Changing the loops of an antibody against a UbiX-like flavin prenyltransferase

The starting design is an antibody Fv modelled against a probable UbiX-like flavin prenyltransferase. Every structure and binding effect described here is computed, not measured.

Target: MKIIVGITGATGAIFGIRILQMLKSSEVETHLIMSPWAHATIQHETSYSVKEVEGLADHSYSYKDQAARISSGSYRVDGMIVAPCSMKTLASIRMGLADNLLTRSADVMLKERKKLLLMTRETPLNTIHLENMTALSKMGTIIFPPMPAFYNHPENVNDIIDHLAYRALDQFEIDTLGAKRWDGMKYRTKI

Starting design: VH: EVQLVESGGGLVQPGGSLRLSCAASGFTLSDYYMHWVRQAPGKGLEWVASINPSRGSTSYADSVKGRFTISADTSKNTAYLQMNSLRAEDTAVYYCARLSYSTITYTFTKLAFDYWGQGTLVTVSS VL: DIQMTQSPSSLSASVGDRVTITCRASQSVFEFLAWYQQKPGKAPKLLIYSANKLQSGVPSRFSGSRSGTDFTLTISSLQPEDFATYYCQQLLSRPTFGQGTKVEIK

Folding the sequences together gives this model.
């Protein structure tokens, strides 16, 4: 199974990083693209180096490398996750503006009818943001804003991050470290 | 109280087969990755195999791939290690271990083998 | 596979000594490293998870730290019950252990 992971410059670089860390224990072949602003966001928001993050992926690509193999529909990829997804990237994908490798790869996912998940991060949202999300949702894109759950009784920020990352990977039916999908009725009956 | 109890170890000839069991109590097996770890006499710890009992996904060390099979029976709350084509270098104490896990919150930052069984000795000798 | 290289292989120390054990990863494992204590004839026991977090019930004289790919387990004042073999383990990928460090009474 081959998954493209895109990290953009919106707040929440940790979501893309945690997804890559979780995928390291799986048989998934990972292909990483980072936007230029993602480098700054990783350094600002986390204690991790960009080099460490690049080292998580099986393949890492320059944002500007439009000739990369993942830019072609003939190179079979099973899906793509953009985490976090900036409103700029959302808009570019919605309009078909494939002027870099990340948006080109997303465009290829849409035309090849492969699963695309966007961890859209912005609050509050304006009508333009909502219309772009709606348009992509109608095309089958998974719009996945990183909203915390509390029914699972998180004790710290990492519990929230971990849960959201697992929920995103669950959309691809990827098994990482024994994560279990939420079943609200199951936990009540076991009390 | 969480407990893991291994059984099924013994003396076996090279080329033989043996099935180890890991009976779990105090938790639901299908909620956790389960592992087998072995320790040859006087040597260190070596990871052997892992299973996610809820999905059936498995992983193996290169030294045992194709010869050993990890499995789980969630109705018996028990994990198994089927060992075929045994070699002298497979002689070890075999531990089962649970990967730490929260069924309500994922605790990726808490990953460790938090509970271990007492071990069962496998001796491969002619 | 990510290789874990542990040093020293053994050491001798007296009760009350400060003991330091190191573990190096062949590539970054981030904070996903655990430390275990094993006494003869017993199963390993978890001491430290996430490089520097103490497992419940483990005495505060145990601590862990990370510097890049180098990890350290420290026992600040060695007690009689601490004479054992210690293992590091990475959990970023397929689990791998260091070869162990035996702590012996001097």

Numbering is sequential along each chain. Binder residues carry VH or VL, and unlabelled residues are the target's. CDR-H3 lies across two helices, with VH Y106 against D162 and Y166, and VH F108 against R18, Q21, M22 and D162. CDR-H1 and CDR-H2 meet the stretch from D170 to K180, while VL covers Q21, K24, Y48, E52 and L56. Each step modifies the incumbent, the best design so far.

VH S30G+Y101F+T103S with VL F30G is predicted to bind far more weakly than the incumbent. No reliable pose emerges. VH Y101F removes the hydroxyl from a residue that hydrogen-bonded to the backbone of G178 and K180, and VL F30G removes a ring resting on Y48, E52 and L56. Either could matter, whereas VH S30 and T103 only grazed the target.

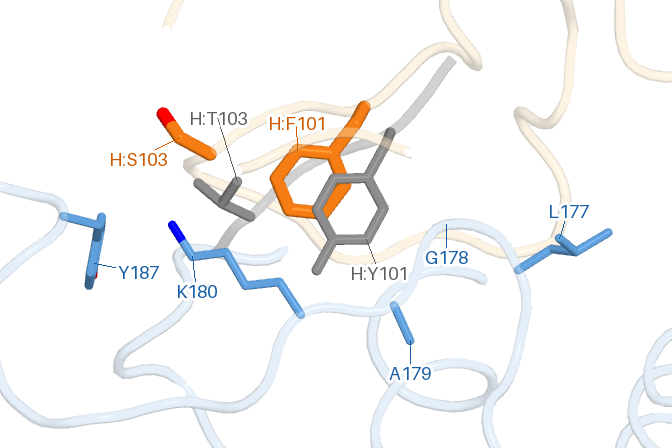
VH Y101F+T103S near target L177 to K180 and Y187, with old side chains gray, new ones orange and target residues blue. Each close-up shows one of several predicted models, with close polar atoms joined by dashes; the description keeps to bonds found in a majority of the models.

For VH Y101S+T103R+T109Y with VL L92N, predicted affinity is severely compromised. Again the pose is uncertain. VH Y101 loses its ring, a bulky tyrosine replaces VH T109 beside N158, and VL L92, which lay against Q21, K24 and L56, turns polar. These effects cannot be separated.

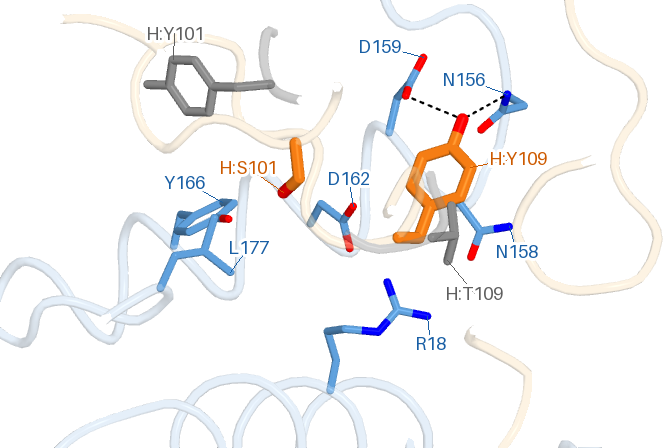
VH T109Y+Y101S with target R18, N158, D162, Y166 and L177.

VH N52H+Y106S with VL E31Y is modelled as strongly affinity-reducing. With no dependable pose, only the old contacts offer clues. Serine is probably too small to cover D162 and Y166 as VH Y106 did, and VL E31Y replaces a hydrogen-bond partner of Y48.

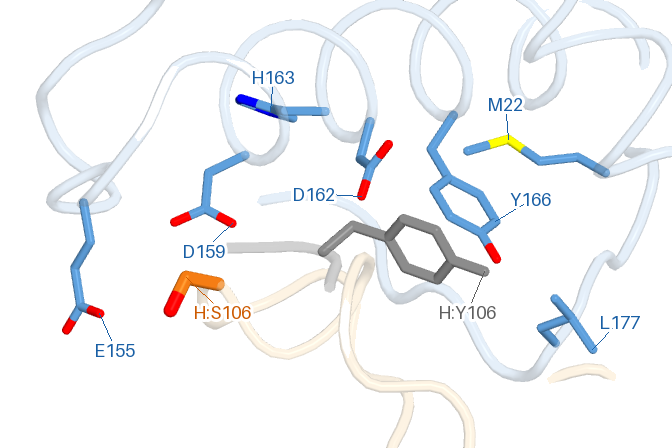
VH Y106S, overlaid on the earlier design's pose, near target D162, H163 and Y166.

Against the target, VH T28N+Y106W with VL E31I is predicted to perform worse than the incumbent. The tryptophan keeps Y166 and reaches N152, H163, K180 and R181, but leaves D162. VL I31 cannot hydrogen-bond to Y48 and loses contact, while VH 28 stays off the interface. The larger ring's reach apparently does not offset the losses.

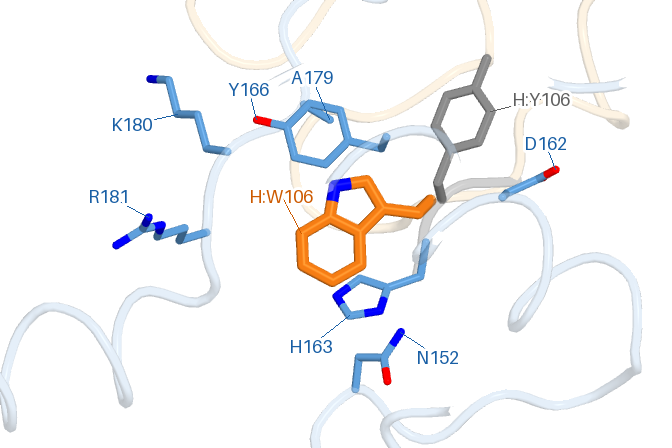
VH Y106W among target N152, D162, H163, Y166, K180 and R181.

VH T103G+I104T is predicted to bind more strongly than the incumbent. VH 103, which previously just brushed Y187, now makes a backbone hydrogen bond to K180, while VH 104 gives up its bond and packing with N152. Glycine's flexibility may let the loop settle more comfortably. Both changes carry forward.

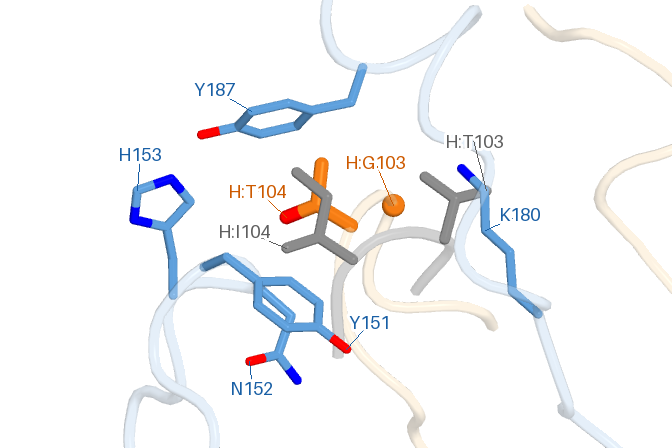
VH I104T+T103G beside target N152, H153, K180 and Y187.

For VH Y106F+K110R with VL P95I, predicted affinity is improved. Phenylalanine keeps D162, Y166 and A179, though it drops the tyrosine's contacts with H163 and K180, suggesting that the hydroxyl is dispensable. Arginine preserves the lysine's salt bridges to E155 and D159, and VH T107 gains a backbone bond with G178. VL 95 makes no lasting contact. The credit is unclear, and all three changes are kept.

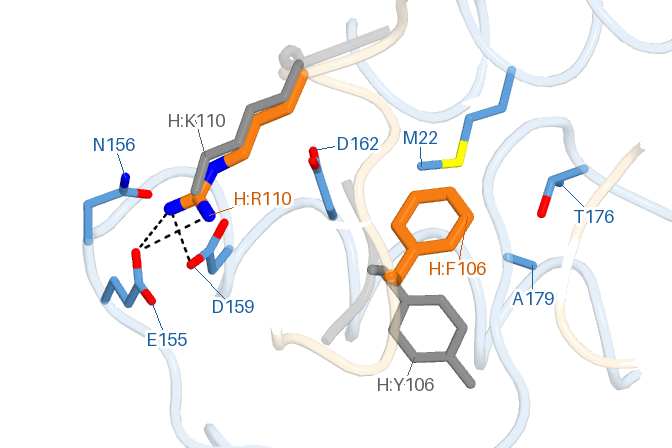
VH Y106F+K110R with target E155, D159, D162 and A179.

VH D31Q+R110S with VL S28K is modelled as strongly affinity-reducing. VL K28 gains a salt bridge to E52, but VH 31 loses its bridge to K180, and VH 110 those to E155 and D159. The pose moves and VH F106 loses its packing. Neutralizing these well-paired charges is a plausible cause.

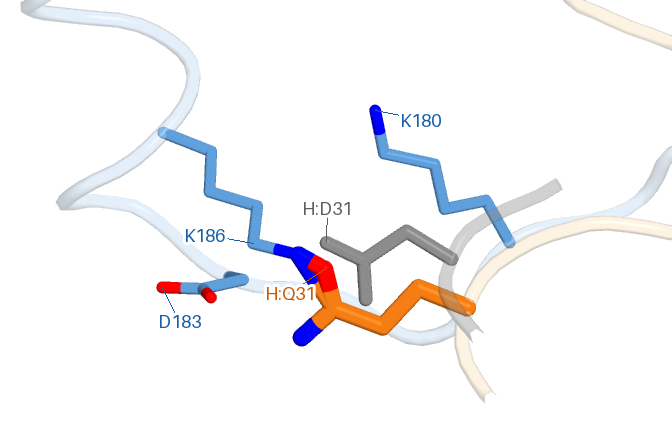
VH D31Q near target K180, D183 and K186.

Against the target, VH S30R+Y33N+L99G with VL A51Y is predicted to perform better than the incumbent. Shrinking VH 33 and 99 removes most of their contact with L177, and the Fv repositions. VH S50 now meets L177, and VH N52 and R55 engage Y166, although VH Y101 and F106 shed some packing. The smaller side chains may make room for CDR-H2 to close in. VH R30 and VL Y51 have no stable contacts. This becomes the incumbent.

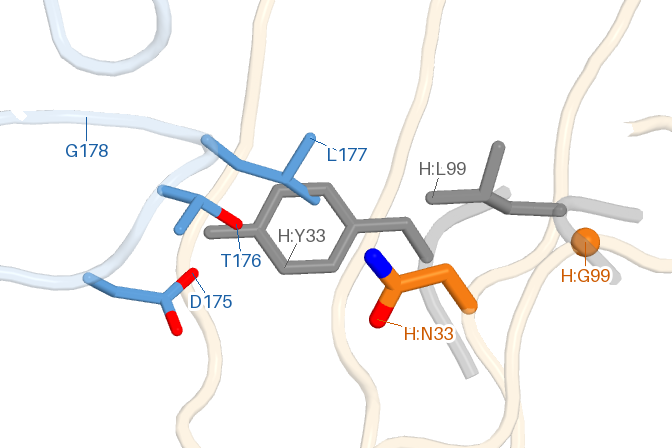
VH Y33N+L99G beside target D175, T176, L177 and G178.

VH F108W with VL F30N is predicted to bind far more weakly than the incumbent. Tryptophan keeps most of the phenylalanine's neighbours but loses S25 and T176. VL N30 hydrogen-bonds to Q21 and still meets Y48, yet lets go of E52 and L56. As the pose shifts, VH N52 loses its bonds to Y166 and D175. Phenylalanine may simply fit both sites better.

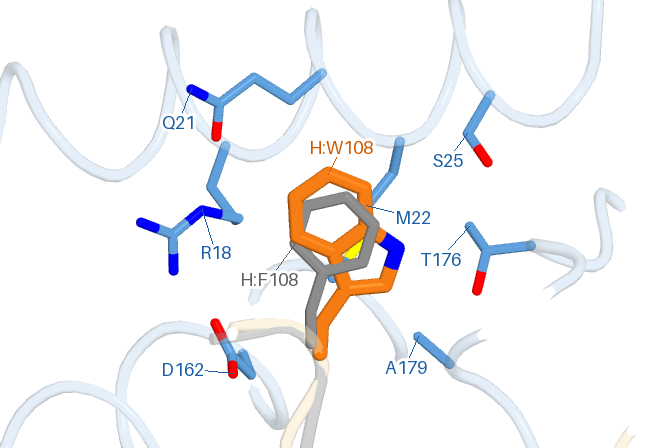
VH F108W among target R18, Q21, M22, S25, D162 and T176.

For VH N33Y+S57P+S59D, predicted affinity is severely compromised. The restored tyrosine hydrogen-bonds to D175 and the T176 backbone. However, proline cannot make the bond VH S57 had with D175, and VH D59 leaves L177 and sits near E27, where like charges may repel. The Fv moves, and VH N52 and R55 lose contacts with Y166.

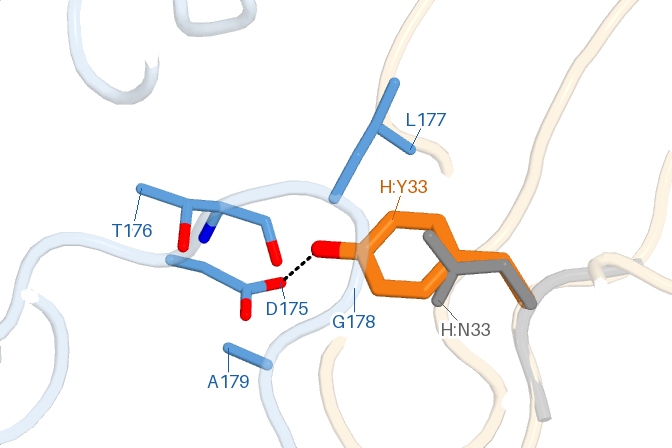
VH N33Y near target D175, T176 and L177, with the old binder overlaid on the new pose.

VH I51V+R110N with VL F30V+S93D is modelled as strongly affinity-reducing. No trustworthy pose results. The changes remove the charge facing E155 and D159, shrink the ring covering Q21, Y48, E52 and L56, and replace VL S93, which bonded to the K24 backbone. Any of these could contribute.

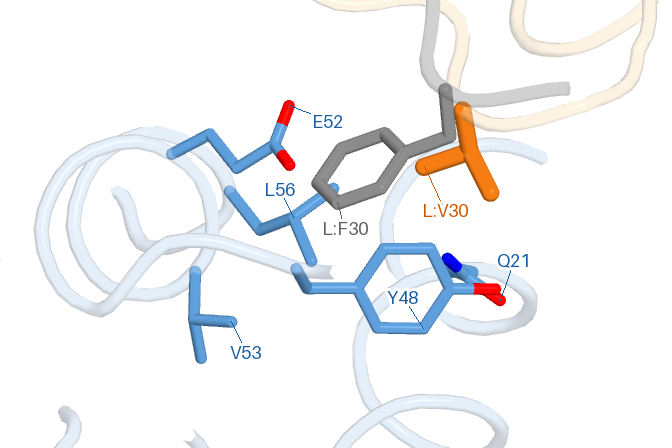
VL F30V, overlaid on the earlier design's pose, near target Q21, Y48, E52 and L56.

Against the target, VH N52H+T58S+F106N+T109I is predicted to perform far worse than the incumbent. In a displaced pose, VH H52 rests on L177 instead of bonding to Y166 and D175. VH N106 trades Y166 and T176 for H163, and VH I109 loses N158 and D162. Both polar and aromatic anchors seem to give way.

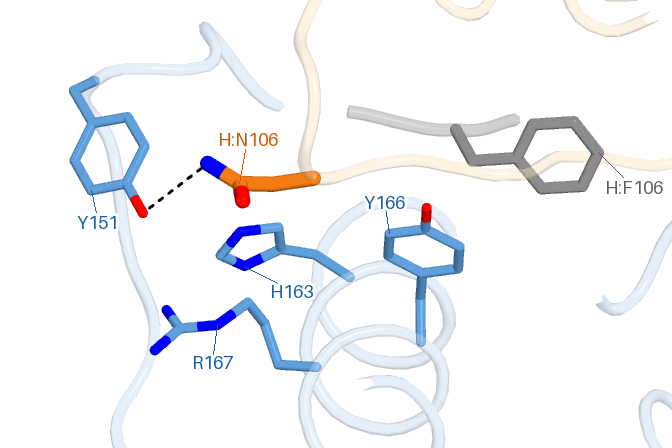
VH F106N near target H163, Y166 and R167, with the old binder overlaid on the new pose.

VH T109V with VL F32L is predicted to bind far more weakly than the incumbent. Valine resembles threonine in shape but has no hydroxyl, and it keeps N158 while losing the bonds to D162. VL L32 no longer reaches Q21, and CDR-H2 loses hydrogen bonds as the pose moves. The hydroxyl looks important, although the VL change could share the blame.

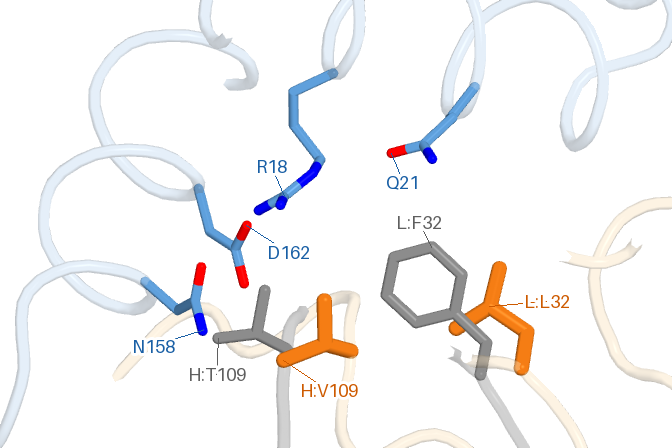
VH T109V and VL F32L with target R18, Q21, N158 and D162.

For VH T105Y+F108T+R110A, predicted affinity is compromised. VH Y105 loses the threonine's hydrogen bonds to N152 and H163, VH T108 retains only M22 and D162 of the ring's neighbours, and VH A110 has no charge for E155 and D159. The shifted pose brings new contacts, including a salt bridge from VH R30 to D183, which may soften the loss.

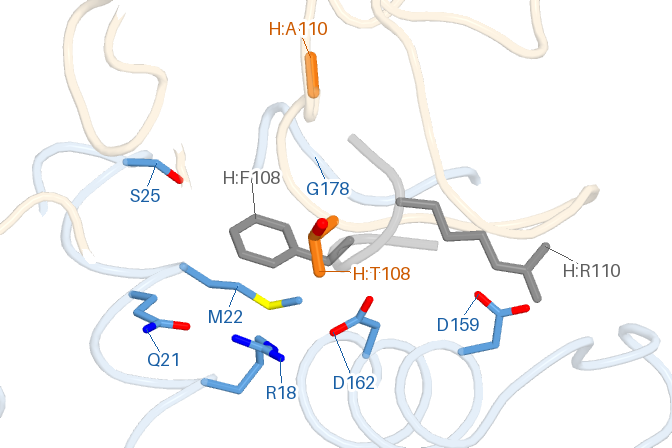
VH F108T+R110A with target R18, Q21, M22, D159, D162 and G178.

VL E31L+R94A is modelled as strongly affinity-reducing. Leucine loses the hydrogen bond to Y48, and alanine loses the salt bridge to E27. The pose changes enough that VH N52 also releases Y166 and D175, suggesting that these polar VL contacts help orient the whole Fv.

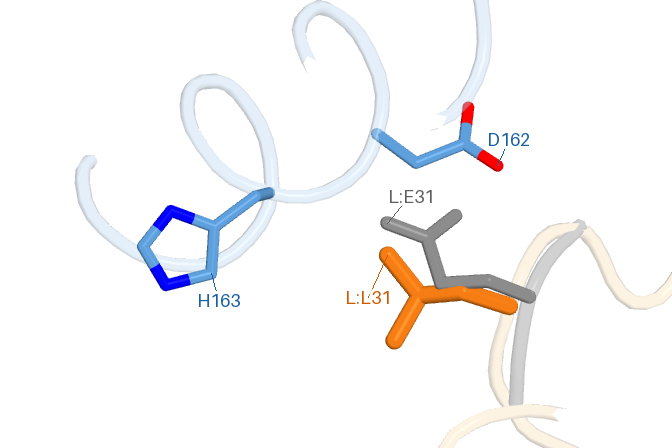
VL E31L, with the old binder overlaid on the new pose and target D162 and H163 drawn.

The best design overall combines VH S30R+Y33N+L99G+T103G+I104T+Y106F+K110R with VL A51Y+P95I. It is predicted to bind far better than the start, with a confidently modelled interface.

Final design: VH: EVQLVESGGGLVQPGGSLRLSCAASGFTLRDYNMHWVRQAPGKGLEWVASINPSRGSTSYADSVKGRFTISADTSKNTAYLQMNSLRAEDTAVYYCARGSYSGTTFTFTRLAFDYWGQGTLVTVSS VL: DIQMTQSPSSLSASVGDRVTITCRASQSVFEFLAWYQQKPGKAPKLLIYSYNKLQSGVPSRFSGSRSGTDFTLTISSLQPEDFATYYCQQLLSRITFGQGTKVEIK

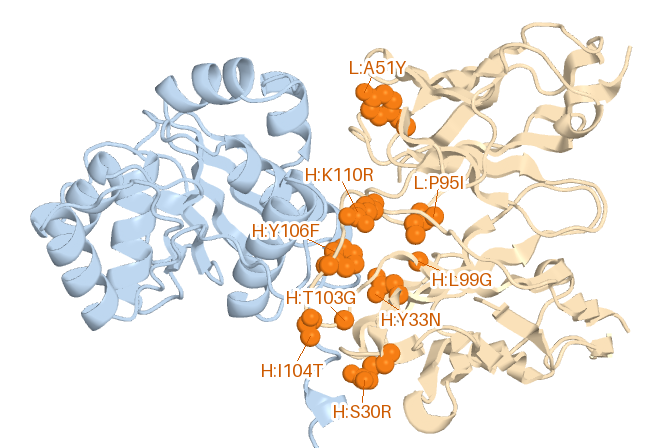
The final complex, with the target pale blue, the binder pale orange and side chains that differ from the start as orange spheres.

Since changes always came in groups, the lessons for individual positions are inferences. The predictions favor phenylalanine at VH 108 against R18, Q21, M22 and S25, at VH 106 against Y166, at VL 30 over Y48, E52 and L56, and at VL 32 beside Q21. They favor a positive charge at VH 110 for E155 and D159, and retain arginines at VH 55, VL 66 and VL 94 for D170, E52 and E27.

Around these, the predictions favor compact hydrogen-bonding residues: VH T105 for N152 and H163, VH T109 for D162, VH N52 for Y166 and D175, and VH S57 for D175. VL E31 suits Y48, and the preferred pose comes with glycine at VH 99 and 103 and asparagine at VH 33. They argue against enlarging or shrinking the central rings, neutralizing paired charges, making VH 109 or VL 31 hydrophobic, and placing an acid near E27.